Mutations in a minibinder designed against a metagenomic tail protein

The binder covered a surface of the target, a tail protein from metagenomes, where a helix and an adjoining loop met a set of strands. Aromatic and aliphatic side chains made up much of this surface, with charged and polar groups among them. Every structure described here, and every gain, loss or lack of change in affinity, was computed rather than measured.

Target sequence, possibly a single domain of the protein: MTDIPKMEDVIEPVVQAFKDELEATGLFDEIDEGENVYEGSGMKAMVLPGPDTIKNVGMQKLEHQILMYVIILSGEEDTTPTVLRKEMYPAYDALMADLTHGGTCWVALPTLWSPGFLEWAGKTYVGILSNWIVRVYQTYTPLGA

Starting binder sequence, 69 residues: QEFLDASDEAEEQMKKMLEAARERLKKMKKNGASDEEIREFLEFVMQALSAFGGFGGFDVDELEEFLDN

Computed backbone of the complex, before any changes:
């Protein structure tokens, strides 16, 4: 049963790869996709898939360009954007180490890495907002094969 | 001073992205990627670079030459 490719087969593998790479840094107490309220005092990362621009680039082939957000929140009381920026260089480096993210995408590249103050769920945190363009190609199996 | 720090950081992120792009371009060429595939990658890199704001106008051929050296 070679089915029509699903959107989850495009998005979920690359989201999981980003999460696994962030987990491997050891920097974060919590990594999710934004579904949980953050109330901790340590570091949280969130990987949020945003708009997916889809283009037909040939018979049975779709090009996805996904704008993905990676958001870092610090629960530490005495931190600043400058301190967090320096602490999180290894997180940036981890996401840049393999542009294919284990083969889950063709290429992913950052378009923003912005330390500062972030509002999340009605609270202000010191954090990092980052944007990533992710290109994935999706193909169909011909009917009747 | 904070302006200088912010400018230096944007430059450092861009440098790291360009180094990663260089390594991928080398791998693509080693693996026999077509000219069309290479051009597509370089256009994707230029899209990312334009978002960083300070990038002065390479075309695709100039970017390829820069990354090859």
């Amino acid at each position: 049963m070679t089915d029509i490719p699903k959107m989850e087969d495009v998005i979920e593998p690359v989201v999981q790869a980003f999460k696994d790479e962030l987990e491997a840094t050891g920097l974060f107490d919590e990594i999710d996709e934004g579904e949980n309220v953050y109330e901790g005092s340590g570091m949280k990362a969130m990987v949020l898939p945003g708009p997916d621009t889809i283009k037909n680039v040939g018979m049975q082939k779709l090009e996805h360009q996904i704008l993905m957000y990676v958001i870092i929140l610090s629960g530490e009381e005495d931190t600043t954007p400058t301190v967090l920026r320096k602490e999180m260089y290894p997180a940036y480096d981890a996401l840049m180490a393999d542009l294919t993210h284990g083969g889950t995408c063709w290429v992913a590249l950052p378009t923003l890495w912005s330390p500062g103050f972030l509002e999340w769920a009605g609270k202000t945190y010191v954090g990092i907002l980052s944007n990533w363009i992710v290109r994935v190609y999706q193909t169909y199996t011909p009917l009747g094969a | 001073q904070e302006f200088l720090d912010a400018s230096d950081e944007a430059e450092e992120q861009m440098k790291k992205m360009l180094e990663a792009a260089r390594e991928r371009l080398k791998k693509m060429k080693k693996n026999g990627a077509s000219d069309e595939e290479i051009r597509e990658f370089l256009e994707f890199v230029m899209q990312a670079l334009s978002a960083f704001g300070g990038f002065g106008g390479f075309d695709v051929d100039e970017l390829e030459e820069f990354l090859d050296n």

Two binder helices formed the starting interface. From helix 1, E9 and K16 made salt bridges with target R85 and D93, while Q13, M17, A20 and R24 ran across target Y92, M96 and L99. From helix 2, F41, F44, A48 and F52 lay along the target strand residues between W106 and T111. Each trial was made from, and compared with, the parent sequence, meaning the best design up to that point. All mutations were in the binder.

Trial 1 combined F41Y, F44I and Q47H, and predicted affinity was much lower. In the parent, F41 had rested on target W106 and V107, F44 had spanned those residues as well as L109, I133 and R135, and Q47 had hydrogen-bonded to target Q65. The variant could not be placed reliably on the target, so its contacts were unknown. A smaller, branched isoleucine may have failed to cover the patch beneath F44, but the other mutations could also have contributed. The parent was kept.

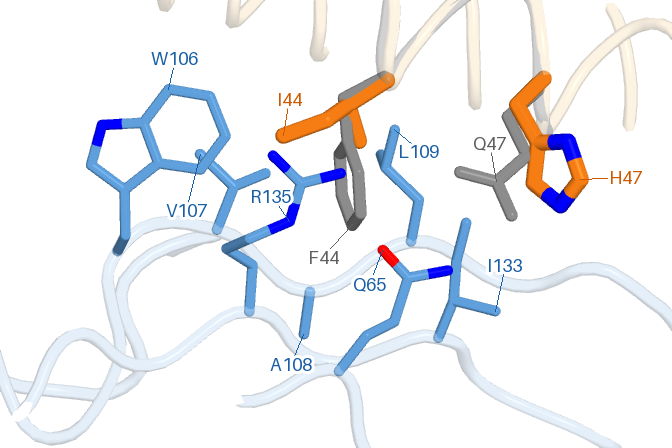
F44I and Q47H overlaid on the parent pose near target Q65, W106, L109 and I133, with old side chains in gray, new ones in orange and target residues in blue. Dashes in these pictures mark polar contacts in a single prediction; the text goes by what most predictions agree on, which may be fewer bonds.

In trial 2, A21M, A51E and F52L together were predicted to be deleterious, and were discarded. M21 reached target L109, where alanine had made no steady contact, and E51 lay against target T111 as A51 had. L52 also touched T111 but lacked the phenylalanine's contact with P110. The new methionine might have crowded the interface, or the glutamate might have been poorly accommodated, but the effects could not be separated.

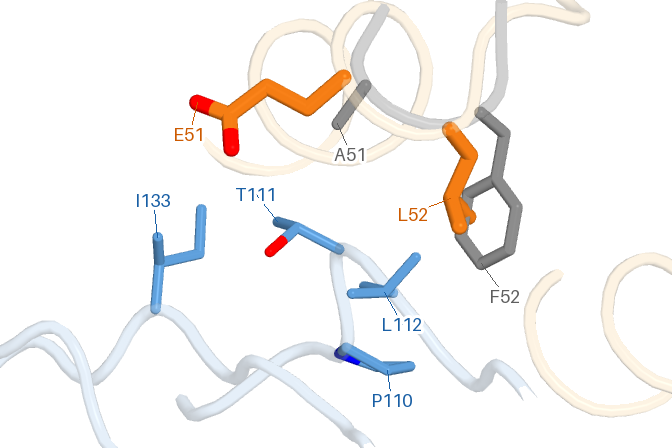
F52L and A51E beside target P110, T111, L112 and I133.

Trial 3 introduced R24I alone, and the variant was predicted to bind far more weakly. R24 had lain across target L99 and V107 and donated a hydrogen bond to the backbone of W106. No dependable binding mode was found with isoleucine. Although its neighbors were hydrophobic, this position perhaps suited a side chain with a flat, polar end better than a purely aliphatic one branching next to the helix backbone. Arginine was retained.

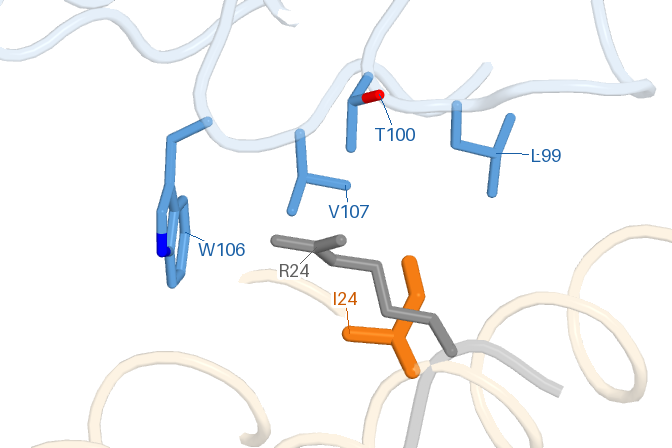
R24I with target L99, T100, W106 and V107.

Trial 4 brought together A6L, Q13I and F52L, which were predicted to be beneficial and gave a new parent sequence. Position 6, in a loop, had no steady target contact before or after. I13 preserved the glutamine's packing on target Y92 and W113 and its backbone hydrogen bond to Y92. L52 touched target L112 in addition to P110 and T111. Elsewhere, binder E12 gained contact with target Y89 and K16 packed against D93, while Q47 lost its hydrogen bond to Q65. Closer hydrophobic packing was a plausible cause, though no single mutation could be credited. F52L had also been present in trial 2, so its effect either depended on the accompanying mutations or was outweighed by them.

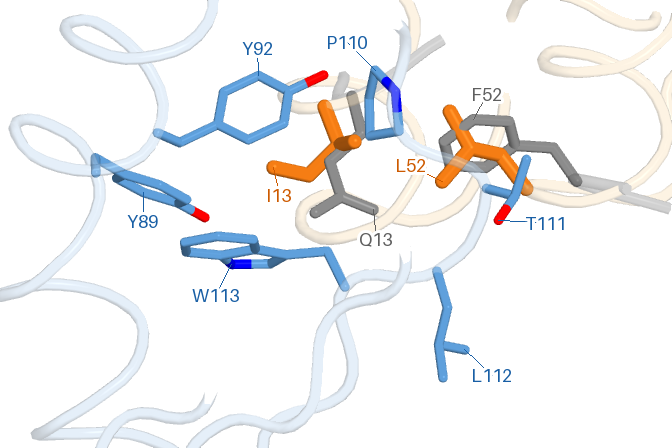
Q13I and F52L with target Y89, Y92, W113 and P110 to L112.

With R24H in trial 5, predicted affinity was higher, and histidine was carried forward. In this parent, R24 had touched only target L99, whereas H24 contacted both L99 and V107. Binder F41 also reached L99 as A20 lost it, and K16 gained contact with target Y89. The compact imidazole ring probably fitted well between the two aliphatic residues. Like arginine, and unlike isoleucine, it offered a planar group bearing polar nitrogens.

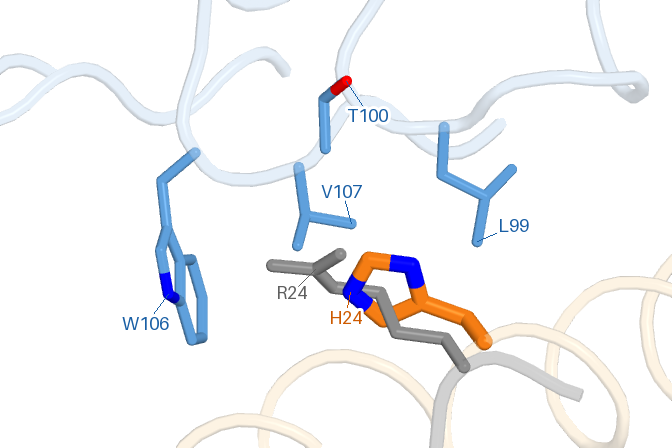
R24H with target L99, T100, W106 and V107.

Trial 6 made the mutation K26R, which was predicted to be neutral and was not adopted. Neither side chain contacted the target steadily, and the exchange preserved the positive charge at this helix 1 position.

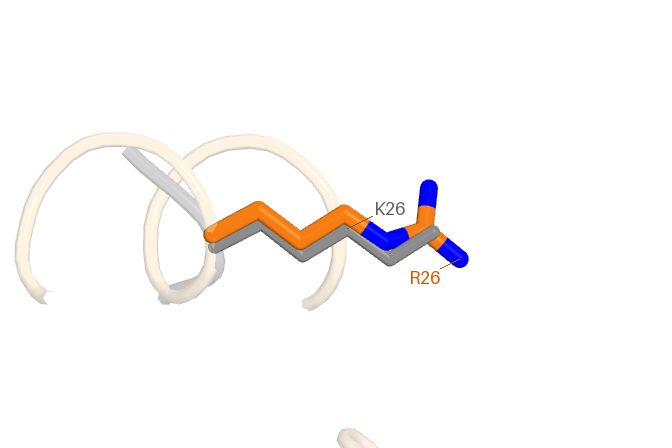
K26R, with no target residue near enough to be shown.

In trial 7, K16R, V45A and A51K left predicted affinity about the same, and the parent stood. R16 reproduced the lysine's salt bridge to target D93 and its packing on Y89 and Y92, suggesting that either long, basic side chain could serve. A45 only grazed target L109, on which valine had packed, and K51 kept the contact with T111. Small opposing effects could not be excluded.

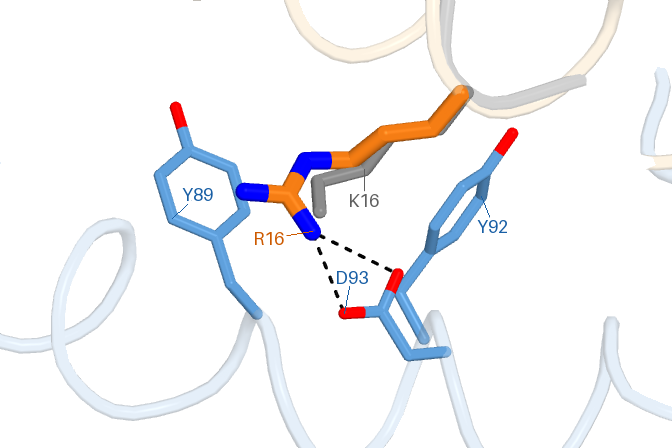
K16R beside target Y89, Y92 and D93.

Trial 8 combined D5G, E19R and E40R, with no appreciable change in predicted affinity. Positions 5 and 19 remained without steady target contacts. E40 had occupied a mixed environment, packing on target W106, forming a salt bridge with R135 and a hydrogen bond with Y137, but also lying near the like charge of E63. R40 kept only the W106 contact, while binder Q47 gained a hydrogen bond to R135. Relief of repulsion may have offset the lost polar interactions. The mutations were not kept.

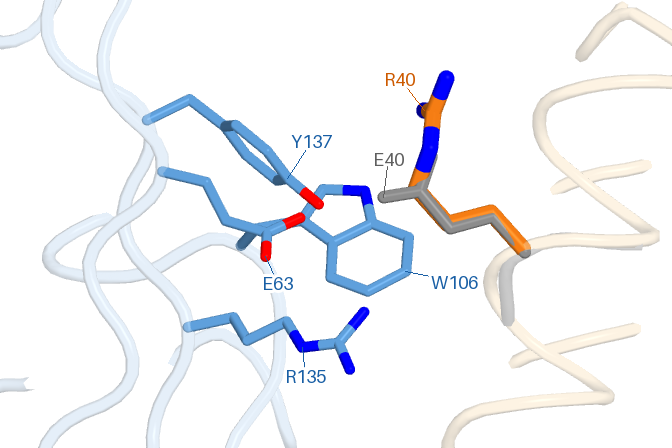
E40R among target E63, W106, R135 and Y137.

E40L, made alone in trial 9, was predicted to be neutral. Leucine packed on target W106 but gave up the interactions with R135 and Y137, along with the unfavorable charge pairing with E63. This suggested that the glutamate's polar contacts brought little net benefit between target residues of opposite charge. The parent was unchanged.

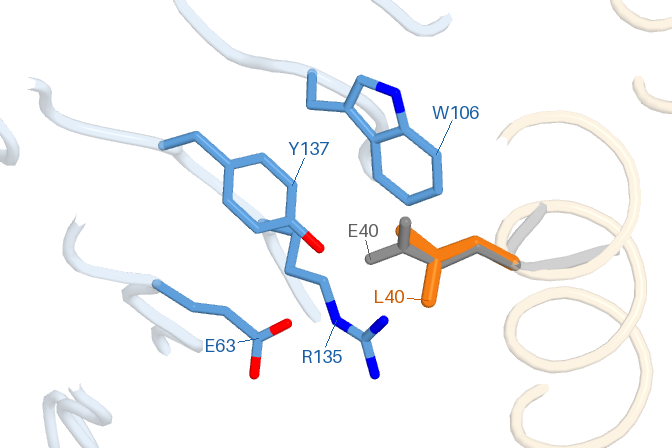
E40L among target E63, W106, R135 and Y137.

The trial 10 variant, carrying E9R, I13M and E37Y, was predicted to bind more weakly and was set aside. E9 had formed a salt bridge with target R85, whereas R9 made no steady target contact. M13 retained the isoleucine's contacts with target Y89, Y92 and W113, and Y37 kept the glutamate's hydrogen bond to W106 while also packing against it. Charge reversal opposite R85 was therefore the likeliest cause, although it was not tested alone.

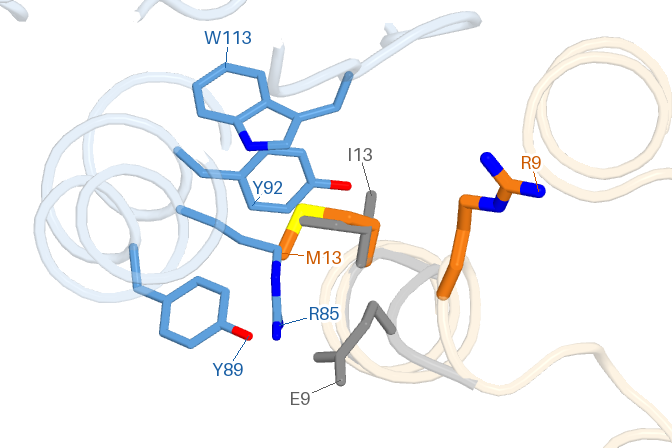
I13M and E9R near target R85, Y89, Y92 and W113.

In trial 11, I13S made little difference to predicted affinity, and isoleucine was retained. Serine no longer packed on target Y89 but still touched Y92 and W113, and it had hydrogen bonds involving backbone with both Y89 and Y92. The added polar interaction may have compensated for the smaller surface. A large hydrophobic side chain did not appear essential here.

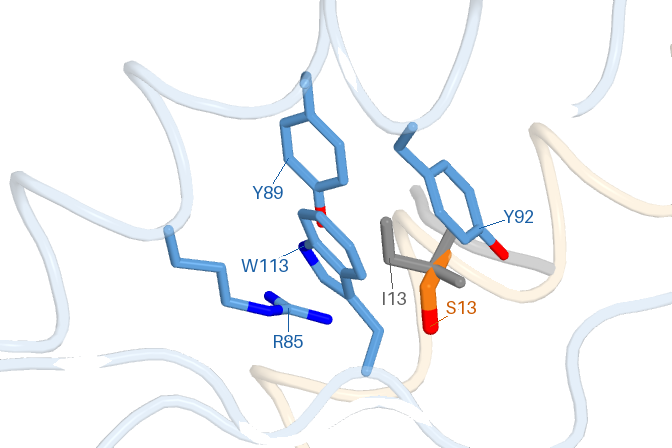
I13S near target R85, Y89, Y92 and W113.

Trial 12 introduced E37A, F44R and L52I, which were predicted to be strongly deleterious and were rejected. The modelled complex was too uncertain for contacts to be assigned. Alanine could not supply the side-chain hydrogen bonding of E37 at target W106, and isoleucine changed the shape presented to P110, T111 and L112. Arginine at position 44 would have put a charge on a largely hydrophobic patch, next to target R135. Together with trial 1, this pointed to a need for F44, though both trials included other mutations.

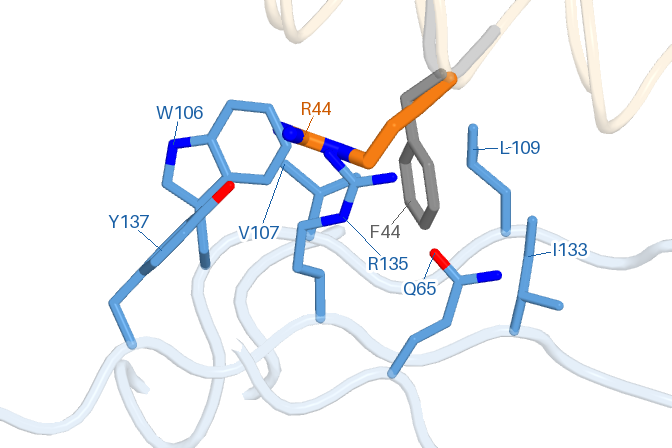
F44R overlaid on the parent pose near target W106, V107, L109, I133 and R135.

For A20E, E40R and A48G in trial 13, predicted affinity was far lower, and the parent remained in place. No reliable placement was obtained. A20 had packed on target M96 and A48 on L109. Because E40R had been tolerated in trial 8, the alanine replacements were the stronger suspects. Glutamate would have brought bulk and charge against a methionine, while glycine would have removed a packing methyl group and could have destabilized helix 2.

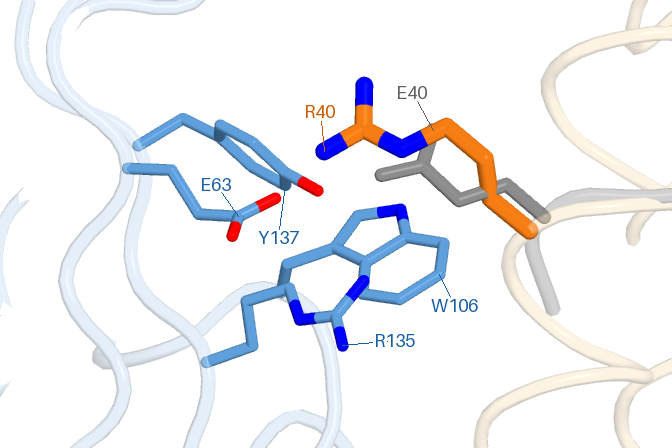
E40R overlaid on the parent pose near target E63, W106, R135 and Y137.

Trial 14 combined M17Y, A20F and E37F, and this variant was predicted to bind much more weakly. It had no well-defined position on the target and was dropped. In the parent, M17 had contacted target M96, L109 and P110, with A20 also against M96. Aromatic rings on successive turns of helix 1 may have been too bulky for this space. Phenylalanine at position 37 also could not form a side-chain hydrogen bond to target W106.

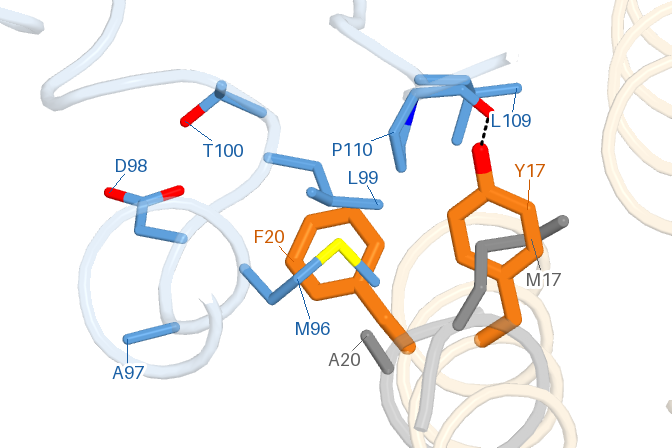
M17Y and A20F with target M96, L99, L109 and P110.

In trial 15, A10E, M17A and A51K were predicted to be beneficial, and all were carried into the parent sequence. Position 10 made no steady target contact in either form, and K51 stayed against target T111. A17 only brushed target Y92 and M96, giving up the methionine's packing. Helix 2, however, gained contacts: F44 reached target A108, A48 reached I133, and L52 formed a backbone-to-backbone hydrogen bond with T111. Removing bulk at position 17 may have let helix 2 settle closer to the strands. This would fit the loss in trial 14 and the neutral result with A51K in trial 7, but M17A was not isolated.

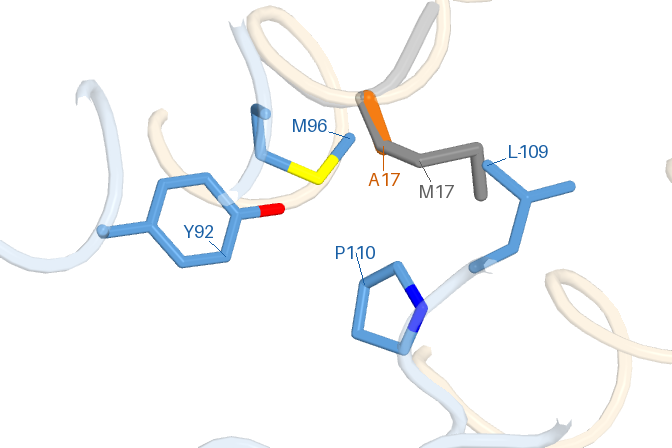
M17A with target Y92, M96, L109 and P110.

Trial 16 made E12D, E40H and L49I, and predicted affinity was lower, so none was kept. The shorter D12 lost the contact with target Y89, and I49 lost the leucine's marginal contact with P110. H40 packed on target W106 without the salt bridge to R135. Since that bridge had been dispensable in trials 8 and 9, the other changes seemed more likely causes. Aspartate and isoleucine also generally favor helices less than glutamate and leucine do.

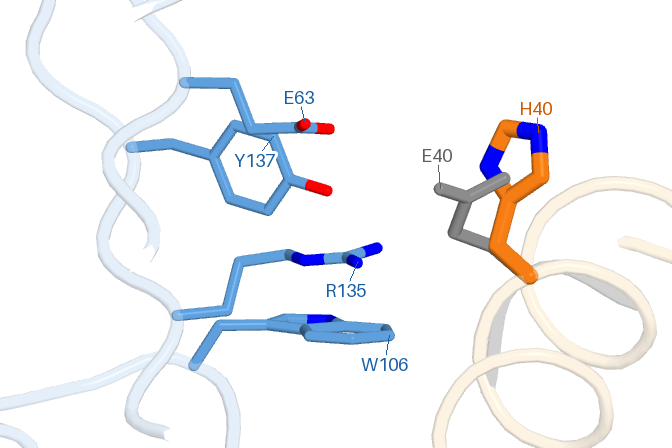
E40H among target E63, W106, R135 and Y137.

Trial 17 introduced E40R alone, which was predicted to be neutral and was not adopted. R40 packed on target W106 and Y137, losing both the salt bridge with R135 and the repulsion from E63. Either charge at this position faced an attractive and a repulsive neighbor, which probably explained why the reversal mattered so little.

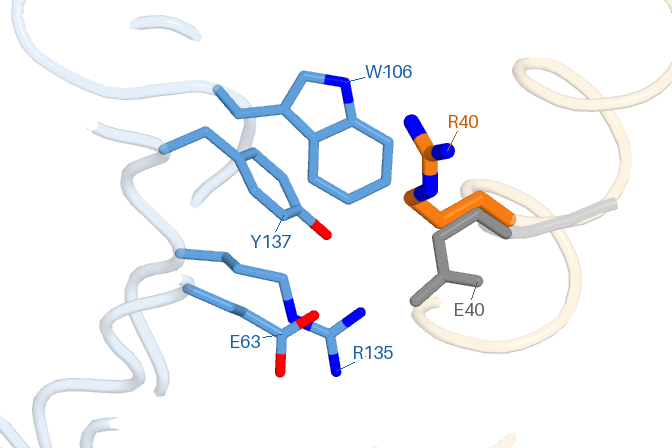
E40R among target E63, W106, R135 and Y137.

The best design overall came from trial 15 and differed from the start by A6L, A10E, Q13I, M17A, R24H, A51K and F52L. It was predicted to bind far more tightly than the starting design, with a confidently modelled interface.

Final binder sequence: QEFLDLSDEEEEIMKKALEAAREHLKKMKKNGASDEEIREFLEFVMQALSKLGGFGGFDVDELEEFLDN

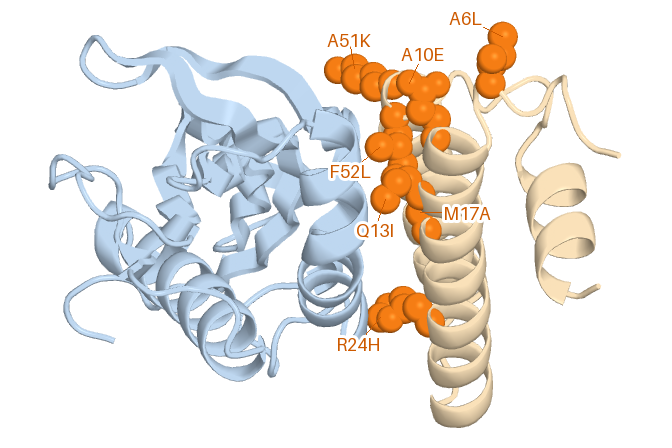
The whole final complex, with the target in pale blue, the binder in pale orange and the side chains that differ from the start as orange spheres.

Overall, the predictions favored a close hydrophobic fit of binder helix 2 to the target strands. F44 covered target W106 to L109, I133 and R135, supported by F41 on W106 and V107, a small A48 on L109 and I133, and L52 along P110 to L112. On helix 1, they favored histidine at position 24 against target L99 and V107, and alanines at positions 17 and 20 near M96. Along the target helix, the favored pattern was an acidic residue at position 9 opposite R85, glutamate at 12 against Y89, and lysine or arginine at 16 opposite D93. Position 13 accepted isoleucine or serine against target Y92 and W113, and position 40 accepted glutamate, leucine or arginine against W106.

The predictions most directly disfavored isoleucine at position 24. Subject to the caveat that they were made only in combinations, the other changes to avoid were replacing F44, adding bulk at positions 17 and 20, charging position 20, placing glycine at 48 and presenting a positive charge to target R85.